# Fitting a nanobody to a Burkholderiales helix-turn-helix protein

A phenylalanine stands out from a helix near the C-terminal end of the target, a helix-turn-helix protein from Burkholderiales. Leucine and methionine lie near it, while much of the remaining site is polar or charged.

Target sequence: MISAFGEFVRDLRHKHSELLKDMAEKLTVTSAFLSAVETGRKSIPADWCQKIAAHYALPKSQVTKLKQAIDESQRSVTIDLDGQSAARRGVAVALARRFNELSDEELMQLRQNMFLLKPKGDK

Starting nanobody sequence: QLQLVESGGGLVQAGGSLRLSCTASGSAGQMGWFRQGPGKEREFVASIYVGNGNTYYVDSVKGRFTISRDNAKNTLYLQMNSLKSEDTAVYYCAAEEYSDDKYTHHWGKGTRVTVSS

This is the structural model for those sequences.
Amino acid sequence: MISAFGEFVRDLRHKHSELLKDMAEKLTVTSAFLSAVETGRKSIPADWCQKIAAHYALPKSQVTKLKQAIDESQRSVTIDLDGQSAARRGVAVALARRFNELSDEELMQLRQNMFLLKPKGDK
Amino acid sequence: QLQLVESGGGLVQAGGSLRLSCTASGSAGQMGWFRQGPGKEREFVASIYVGNGNTYYVDSVKGRFTISRDNAKNTLYLQMNSLKSEDTAVYYCAAEEYSDDKYTHHWGKGTRVTVSS
Repeated sequence: MISAFGEFVRDLRHKHSELLKDMAEKLTVTSAFLSAVETGRKSIPADWCQKIAAHYALPKSQVTKLKQAIDESQRSVTIDLDGQSAARRGVAVALARRFNELSDEELMQLRQNMFLLKPKGDK
Repeated sequence: QLQLVESGGGLVQAGGSLRLSCTASGSAGQMGWFRQGPGKEREFVASIYVGNGNTYYVDSVKGRFTISRDNAKNTLYLQMNSLKSEDTAVYYCAAEEYSDDKYTHHWGKGTRVTVSS
């Protein structure tokens, strides 16, 4: 089964008339590893949004779509709490504790409510 | 900065329909509609993920409102059917953009919808 990230990069290869091996060479990985990332069997390396954007000269709109696809396909998310304020640590821990208790609908409401937090550029 | 301009608001009788539009000056990864009724806080209405087309709605509008997007025109739509007085609000277009290793959030100025009984 192909992930959202996998769909993005396969379409990108098609548009550039590339084979799997061509993209794998640009990312300095094996074709097998790239295929595993595309199907969600391996995590997406942290620097791949930047590397793919640079190698394919992606315009800003495509970088945004790539990041969205990566976020939807990632196997795990880590928040490093070292050196964080008590408030930041408390929020992260509370979310992690409640994550398995809340329904998909409740978690989606939380995600959508975070959009209402308008730290910059709000009119 | 990404610019968002709403249109299509107006006065409509309960049970009627309106279609809101939002034209963006560029592309975003997620776009959506929020609303603020008289004396109330701004609340989520609907959103769409530009890349995959997935849509989400608040329960109170499910089955009545439809969000869609015209990629060629960079325009977001909200089709509002079976309008109720409680749908009266200023409707805001919103977008999420990823740039310079961060997400930024952008808002339009809003368009007013008044539903009369």

Every structure here is computed, and every binding outcome is inferred from those structures, with nothing measured. Residues are numbered sequentially along each chain, not by an antibody scheme, and substitutions are always in the binder.

That phenylalanine is the target's Phe115, initially surrounded by the binder's Phe34, Ala94, Glu96, His105 and Trp107. Each variant is made from the current lead, the best design so far, and compared with it.

## 1. E96V and S99L

What happens when E96V and S99L make CDR3, the third binding loop, more hydrophobic?

Predicted binding is reduced. In the starting design, binder Glu96 rests against target Phe115, and binder Ser99 against target Lys60. The variant cannot be placed reliably on the target, so neither substitution can be singled out.

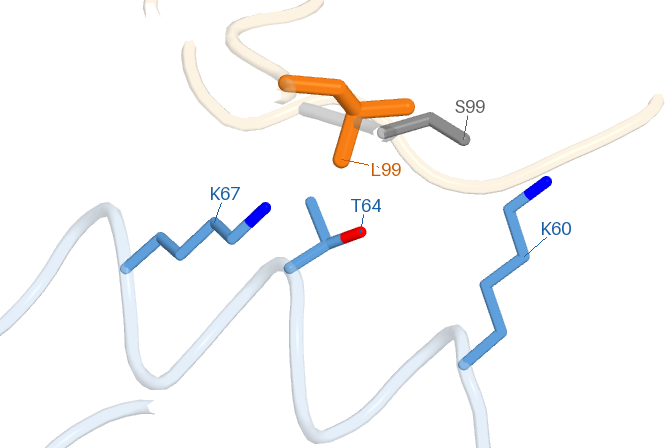
S99L is shown with the old side chain in gray, the new one in orange, and target Lys60, Thr64 and Lys67 in blue. Dashes in these pictures mark polar contacts in a single prediction; the text counts only contacts that most of the models share.

## 2. Y56R and E97H

How does the binder fare with Y56R and E97H?

It comes out behind in the prediction. Binder Tyr56 normally lies against target Met108, while binder Glu97 forms a salt bridge with target Lys60. No dependable pose emerges, but placing a charge beside methionine and removing a charge pair could both be costly.

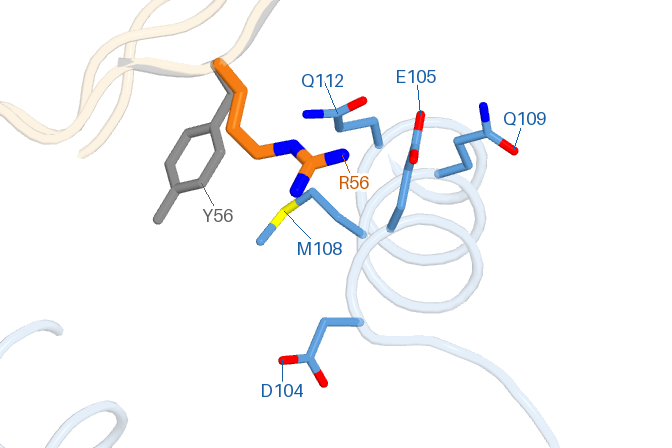
Y56R is laid onto the earlier design's pose, near target Glu105, Met108 and Gln112.

## 3. N52G and E97Q

What is the effect of combining N52G in CDR2 with E97Q?

The modelled interaction gets weaker. Glycine removes the side chain of binder Asn52, which hydrogen-bonds to target Glu72, and glutamine lacks the charge for a salt bridge with target Lys60. Either loss may matter, though the variant's own contacts are uncertain.

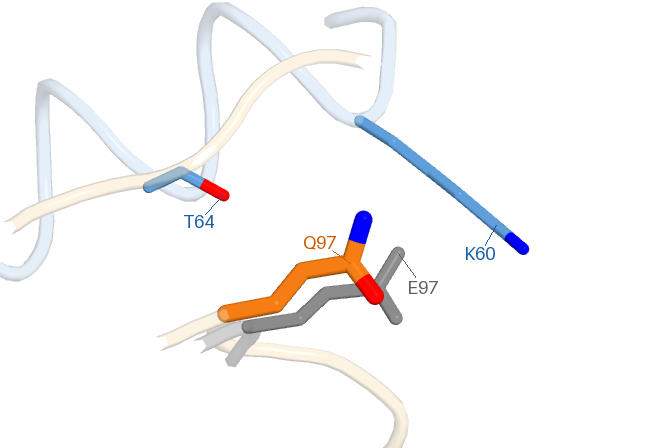
E97Q appears beside target Lys60 and Thr64.

## 4. Y103E

What does Y103E do by exchanging a CDR3 ring for an acid?

The substitution is computed to be unfavorable. Binder Tyr103 leans on target Lys67 and hydrogen-bonds to target Asp71. The variant has no trustworthy pose, but repulsion between the new glutamate and that aspartate is a plausible cause.

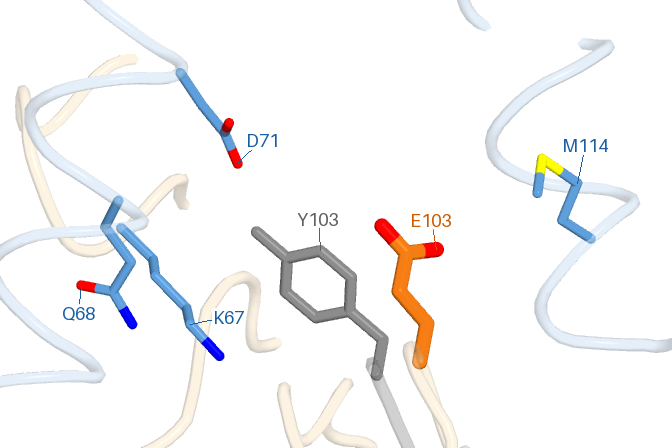
Y103E is drawn with target Lys67, Gln68, Asp71 and Met114.

## 5. Y49I

How does Y49I in CDR2 compare with the starting design?

Predicted binding is essentially unchanged. Binder Tyr49 reaches target Gln68, Glu72 and Arg111, whereas the smaller isoleucine meets only Gln68. A new salt bridge between binder Lys62 and target Glu105 may offset the loss. The substitution is not kept.

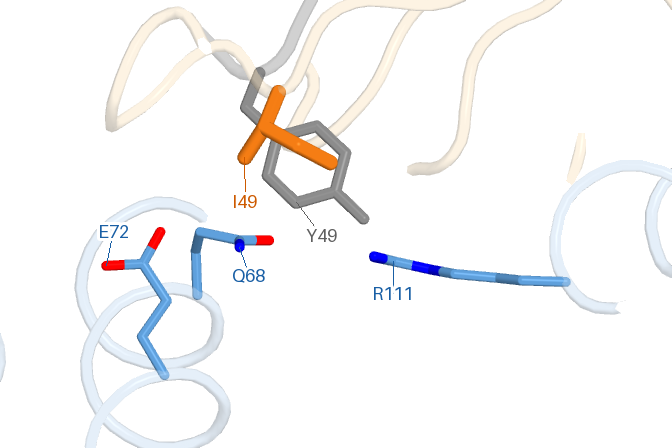
Y49I is shown near target Gln68, Glu72 and Arg111.

## 6. G51H

What follows when G51H adds a side chain to CDR2?

It is predicted to be harmless, with no real gain. Binder Gly51 only grazes target Gln68, while histidine contacts both Gln68 and Glu72 and hydrogen-bonds to the latter. Binder Lys62 again pairs with target Glu105. These added contacts do not explain the level result, and the starting design remains the current lead.

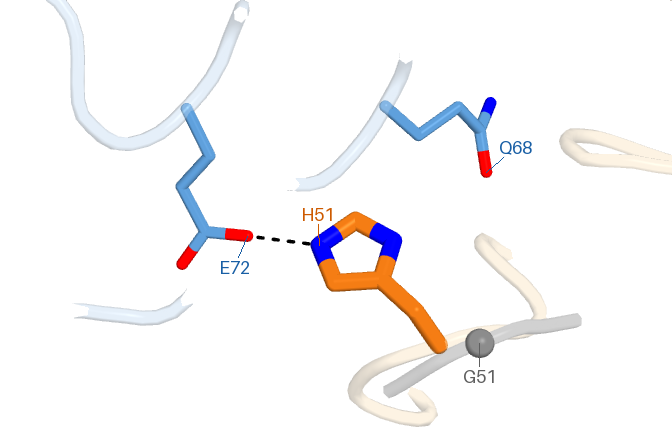
G51H appears with target Gln68 and Glu72.

## 7. Q30Y and A94Y

What comes of introducing two tyrosines through Q30Y and A94Y?

The pair is predicted to be harmful. Binder Gln30 in CDR1 makes only glancing contact with target Gln68 and Phe115, while the small binder Ala94 sits directly against that phenylalanine. A bulky ring could crowd this spot, although there is no reliable pose to confirm it.

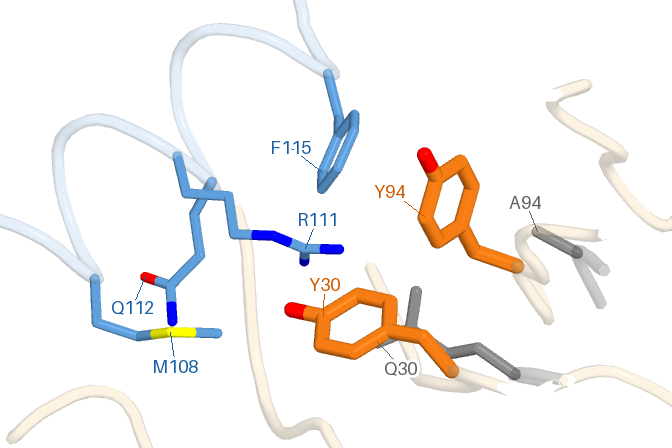
Q30Y and A94Y are drawn with target Met108, Arg111, Gln112 and Phe115.

## 8. Q30Y

What does Q30Y do by itself?

Predicted binding is improved, and this variant becomes the current lead. Where glutamine hardly reaches the target, tyrosine settles against its Met108, Arg111 and Phe115, all of which offer surfaces suited to an aromatic ring. Binder Glu96 gains a salt bridge with target Arg111 and binder His105 meets target Met114, though binder Tyr98 loses a backbone hydrogen bond with target Thr64.

This suggests that A94Y, alone or through crowding between the two rings, accounts for the previous result.

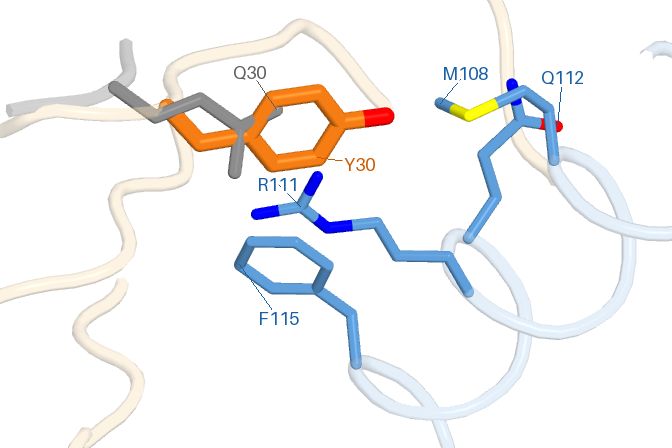
Q30Y is shown among target Met108, Arg111, Gln112 and Phe115.

## 9. G29R and S47N

With Q30Y in place, how do G29R and S47N perform?

Together they weaken the modelled interaction. Binder Gly29 skims target Thr64 and Gln68, and its replacement puts a positive charge near target Arg111. Binder residue 47 stays marginal, brushing target Gln112 as serine and also Met108 as asparagine. Repulsion between the arginines is a likely contributor, but it is not tested separately.

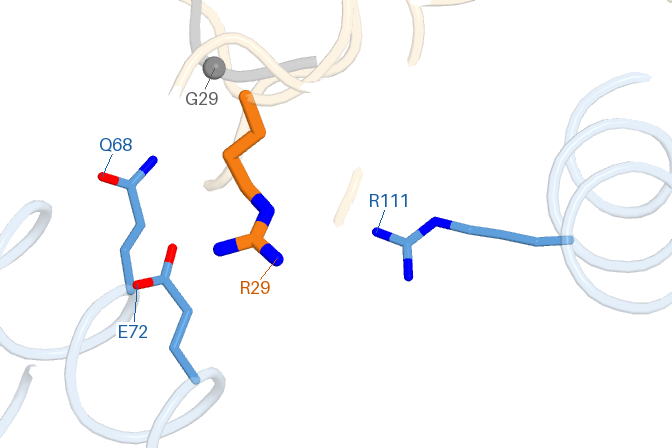
G29R is shown near target Gln68, Glu72 and Arg111, with the old binder laid onto the new pose.

## 10. S27F

Where does S27F in CDR1 leave the design?

It comes out about level in the prediction and is not carried forward. Binder Ser27 lightly touches target Ser61 and Thr64, while phenylalanine covers both and reaches Lys65. Binder Tyr49 also regains contact with target Glu72, and binder Tyr98 its contact and backbone hydrogen bond with target Thr64. Why this brings no gain is unclear.

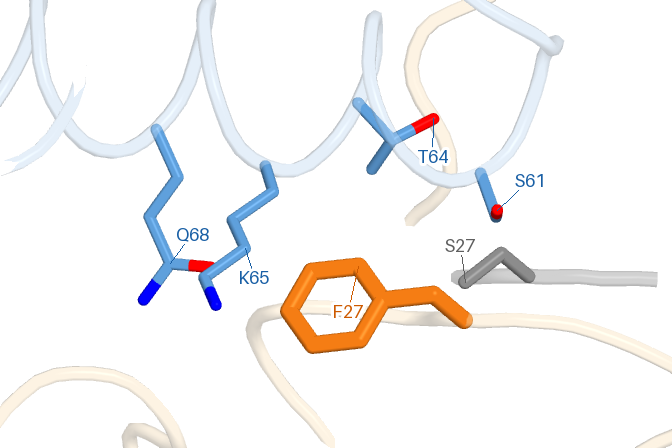
S27F appears beside target Ser61, Thr64, Lys65 and Gln68.

## 11. G51D and Y56T

What results from pairing G51D with Y56T?

Predicted binding is sharply reduced, and no convincing pose is found. Threonine probably cannot cover target Met108 as binder Tyr56 does. Aspartate replaces a glycine at the edge of target Gln68 and may bring negative charge too near target Glu72. The two effects cannot be separated.

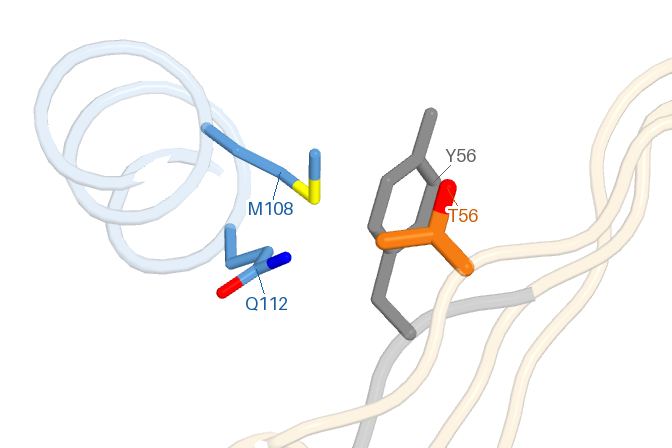
Y56T is drawn with target Met108 and Gln112.

## 12. Y98S and H105M

How does the interface respond to Y98S and H105M in CDR3?

The combination is computed to be strongly unfavorable. In the current lead, binder Tyr98 lies along target Lys67, and binder His105 against target Met114 and Phe115. Removing both rings may loosen both parts of the site at once, but the variant's placement is too uncertain to tell.

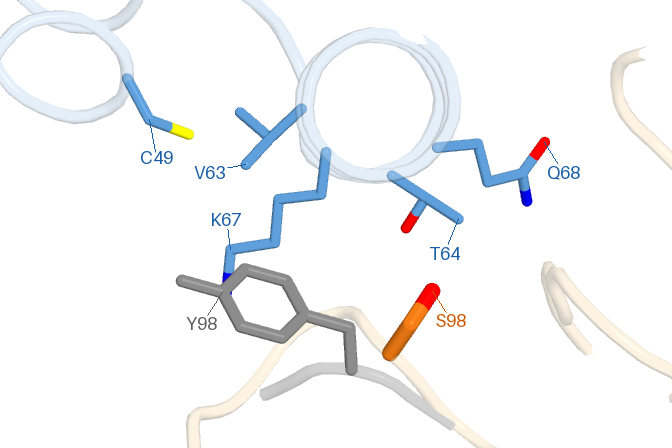
Y98S is shown with target Cys49, Val63, Thr64 and Lys67.

## 13. Y103E with Q30Y present

What does Y103E do in a binder that carries Q30Y?

It falls far behind in the prediction, again without a dependable pose. Binder Tyr103 still contacts target Lys67 and Asp71 in the current lead. Seeing the same direction in two backgrounds supports the inference that an acid is poorly suited beside that aspartate.

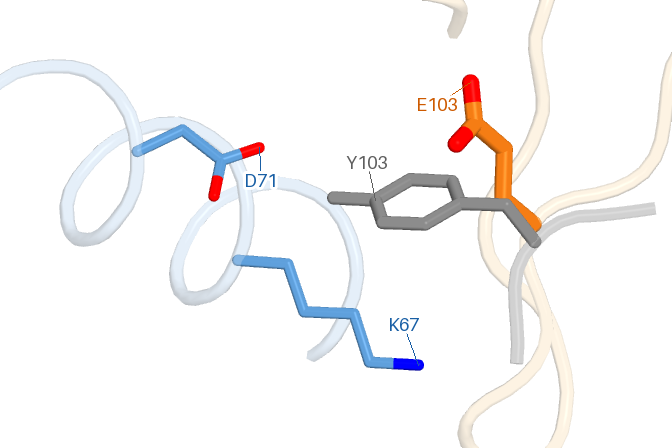
Y103E appears next to target Lys67 and Asp71.

## 14. Y103I

What about Y103I, an uncharged replacement at the same position?

The modelled interaction stays about as strong, and the current lead stands. Isoleucine keeps no consistent hold on the target, giving up tyrosine's contact with Lys67 and hydrogen bond to Asp71. Those contacts therefore look dispensable here, which points to added charge as the trouble with glutamate.

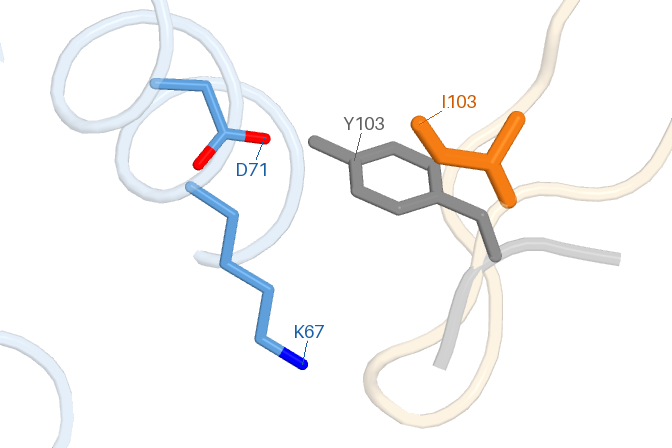
Y103I is drawn with target Lys67 and Asp71.

## 15. G29Y

What happens when G29Y places a ring next to binder Tyr30?

The modelled interaction gets stronger, and G29Y joins Q30Y in the current lead. Glycine offers only faint contact with target Thr64 and Gln68. Tyrosine lies across target Lys67, Gln68 and Asp71, with a hydrogen bond to Asp71 and a backbone hydrogen bond to Gln68. A broad ring tipped with a hydroxyl probably suits these long, polar neighbors.

Binder Gly51 also gains a backbone hydrogen bond to target Gln68, while binder Tyr30 and His105 lose touch with target Met108 and Met114, respectively.

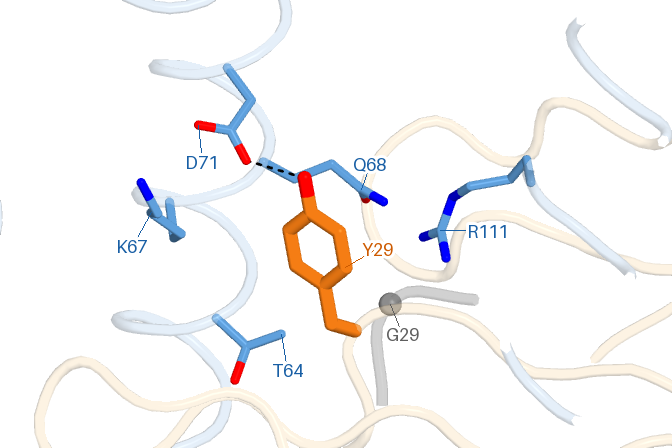
G29Y is shown with target Thr64, Lys67, Gln68, Asp71 and Arg111.

## 16. Y49L and Y103I

How do Y49L and Y103I behave together?

They are predicted to be very harmful. Binder Tyr49 now hydrogen-bonds to target Arg111, which leucine scarcely reaches, and binder Ile103 again holds neither target Lys67 nor Asp71. Binder Tyr29 loses its contact with target Lys67 and its backbone bond to Gln68, and binder Ser27 leaves target Ser61. New hydrogen bonds, from binder Tyr98 to target Asp71 and from binder His105 to the backbone of target Met114, apparently do not compensate.

Each position tolerates isoleucine singly in an earlier design, so the cause could be leucine itself, the double loss or the changed background.

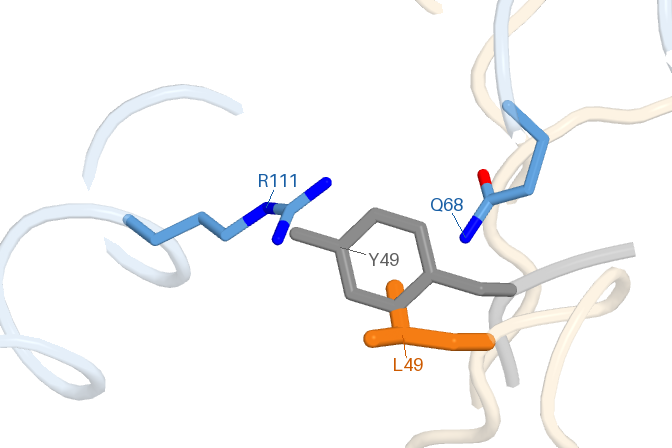
Y49L appears near target Gln68 and Arg111.

## 17. Y30W and S99T

What is the effect of enlarging two side chains with Y30W and S99T?

Predicted binding is about the same, and neither is kept. Tryptophan covers target Arg111 and Phe115 as tyrosine does, and threonine meets target Lys60 more fully than serine. Binder Tyr49 loses its hydrogen bond to target Arg111, and binder Gly51 its backbone bond to target Gln68, so gains and losses may cancel.

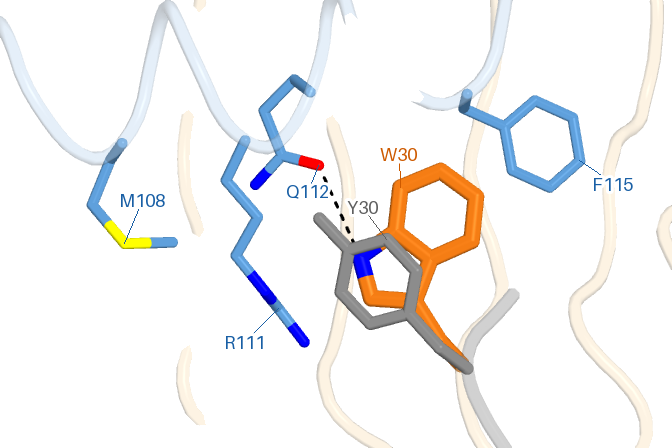
Y30W is drawn among target Met108, Arg111, Gln112 and Phe115.

## 18. G51S and Y103F

What follows when G51S adds one hydroxyl and Y103F removes another?

The variant comes out ahead in the prediction and becomes the current lead. Binder Ser51 keeps the backbone hydrogen bond to target Gln68 and now also nestles against it. That glutamine gains a hydrogen bond with binder Asn52 while losing its backbone bond with binder Tyr29. Binder Phe103 stays on target Lys67 but cannot hydrogen-bond to Asp71. A closer fit around target Gln68 may explain the gain, though neither substitution is tested alone.

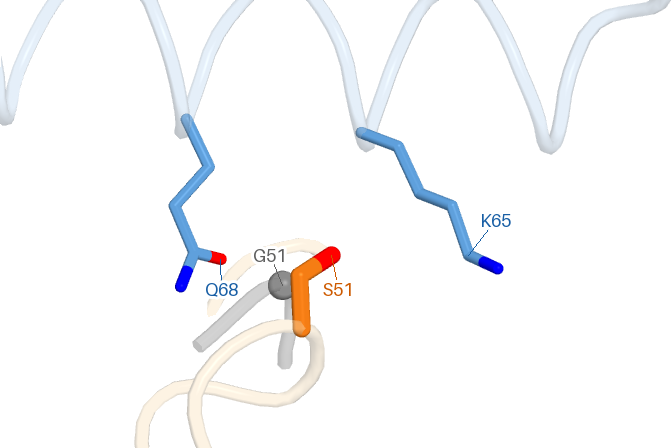
G51S is shown beside target Lys65 and Gln68.

## The overall best design

The best design carries G29Y, Q30Y, G51S and Y103F. Its predicted binding is greatly improved over the start, and its interface is modelled with confidence.

Final sequence: QLQLVESGGGLVQAGGSLRLSCTASGSAYYMGWFRQGPGKEREFVASIYVSNGNTYYVDSVKGRFTISRDNAKNTLYLQMNSLKSEDTAVYYCAAEEYSDDKFTHHWGKGTRVTVSS

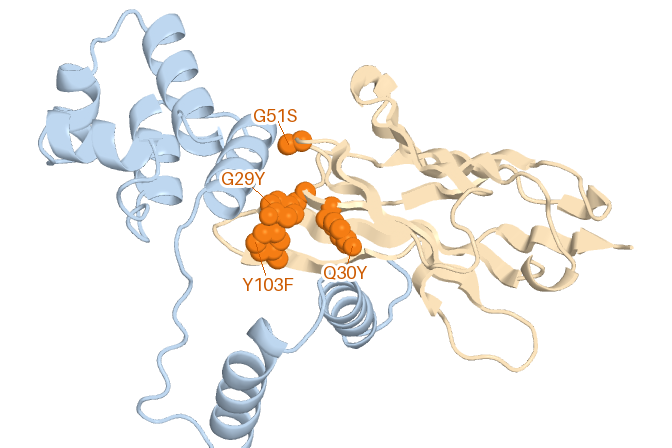
The whole final complex shows the target in pale blue and the binder in pale orange, with side chains that differ from the start as orange spheres.

## What this target wants from a binder

The predictions favor a largely aromatic cover over target Phe115 and Leu116, with binder Phe34 and Trp107 touching both, and His105 and a small Ala94 beside the phenylalanine. The clearest predicted gains come from rings in CDR1. Binder Tyr29 spans target Thr64, Lys67 and Gln68 and bonds to Asp71, while tyrosine or tryptophan at binder position 30 rests on target Arg111.

Around these, the favored design pairs binder Glu96 with target Arg111 and binder Glu97 with target Lys60. It gathers binder Tyr49, Ser51 and Asn52, all neutral and polar, around target Gln68. It also keeps binder Tyr56 on target Met108, and binder Tyr98 against target Cys49, Val63 and Lys67. Most of these binder positions are altered only in pairs, so their individual importance is uncertain. Binder position 103 accepts tyrosine, phenylalanine or, in one background, isoleucine.

The predictions disfavor an acid at binder position 103. With less certainty, they also disfavor arginine at 29, aspartate at 51, bulk at 94 and the removal of two interface rings at once. Extra contact alone, as with binder Phe27 or His51, does not ensure better predicted binding.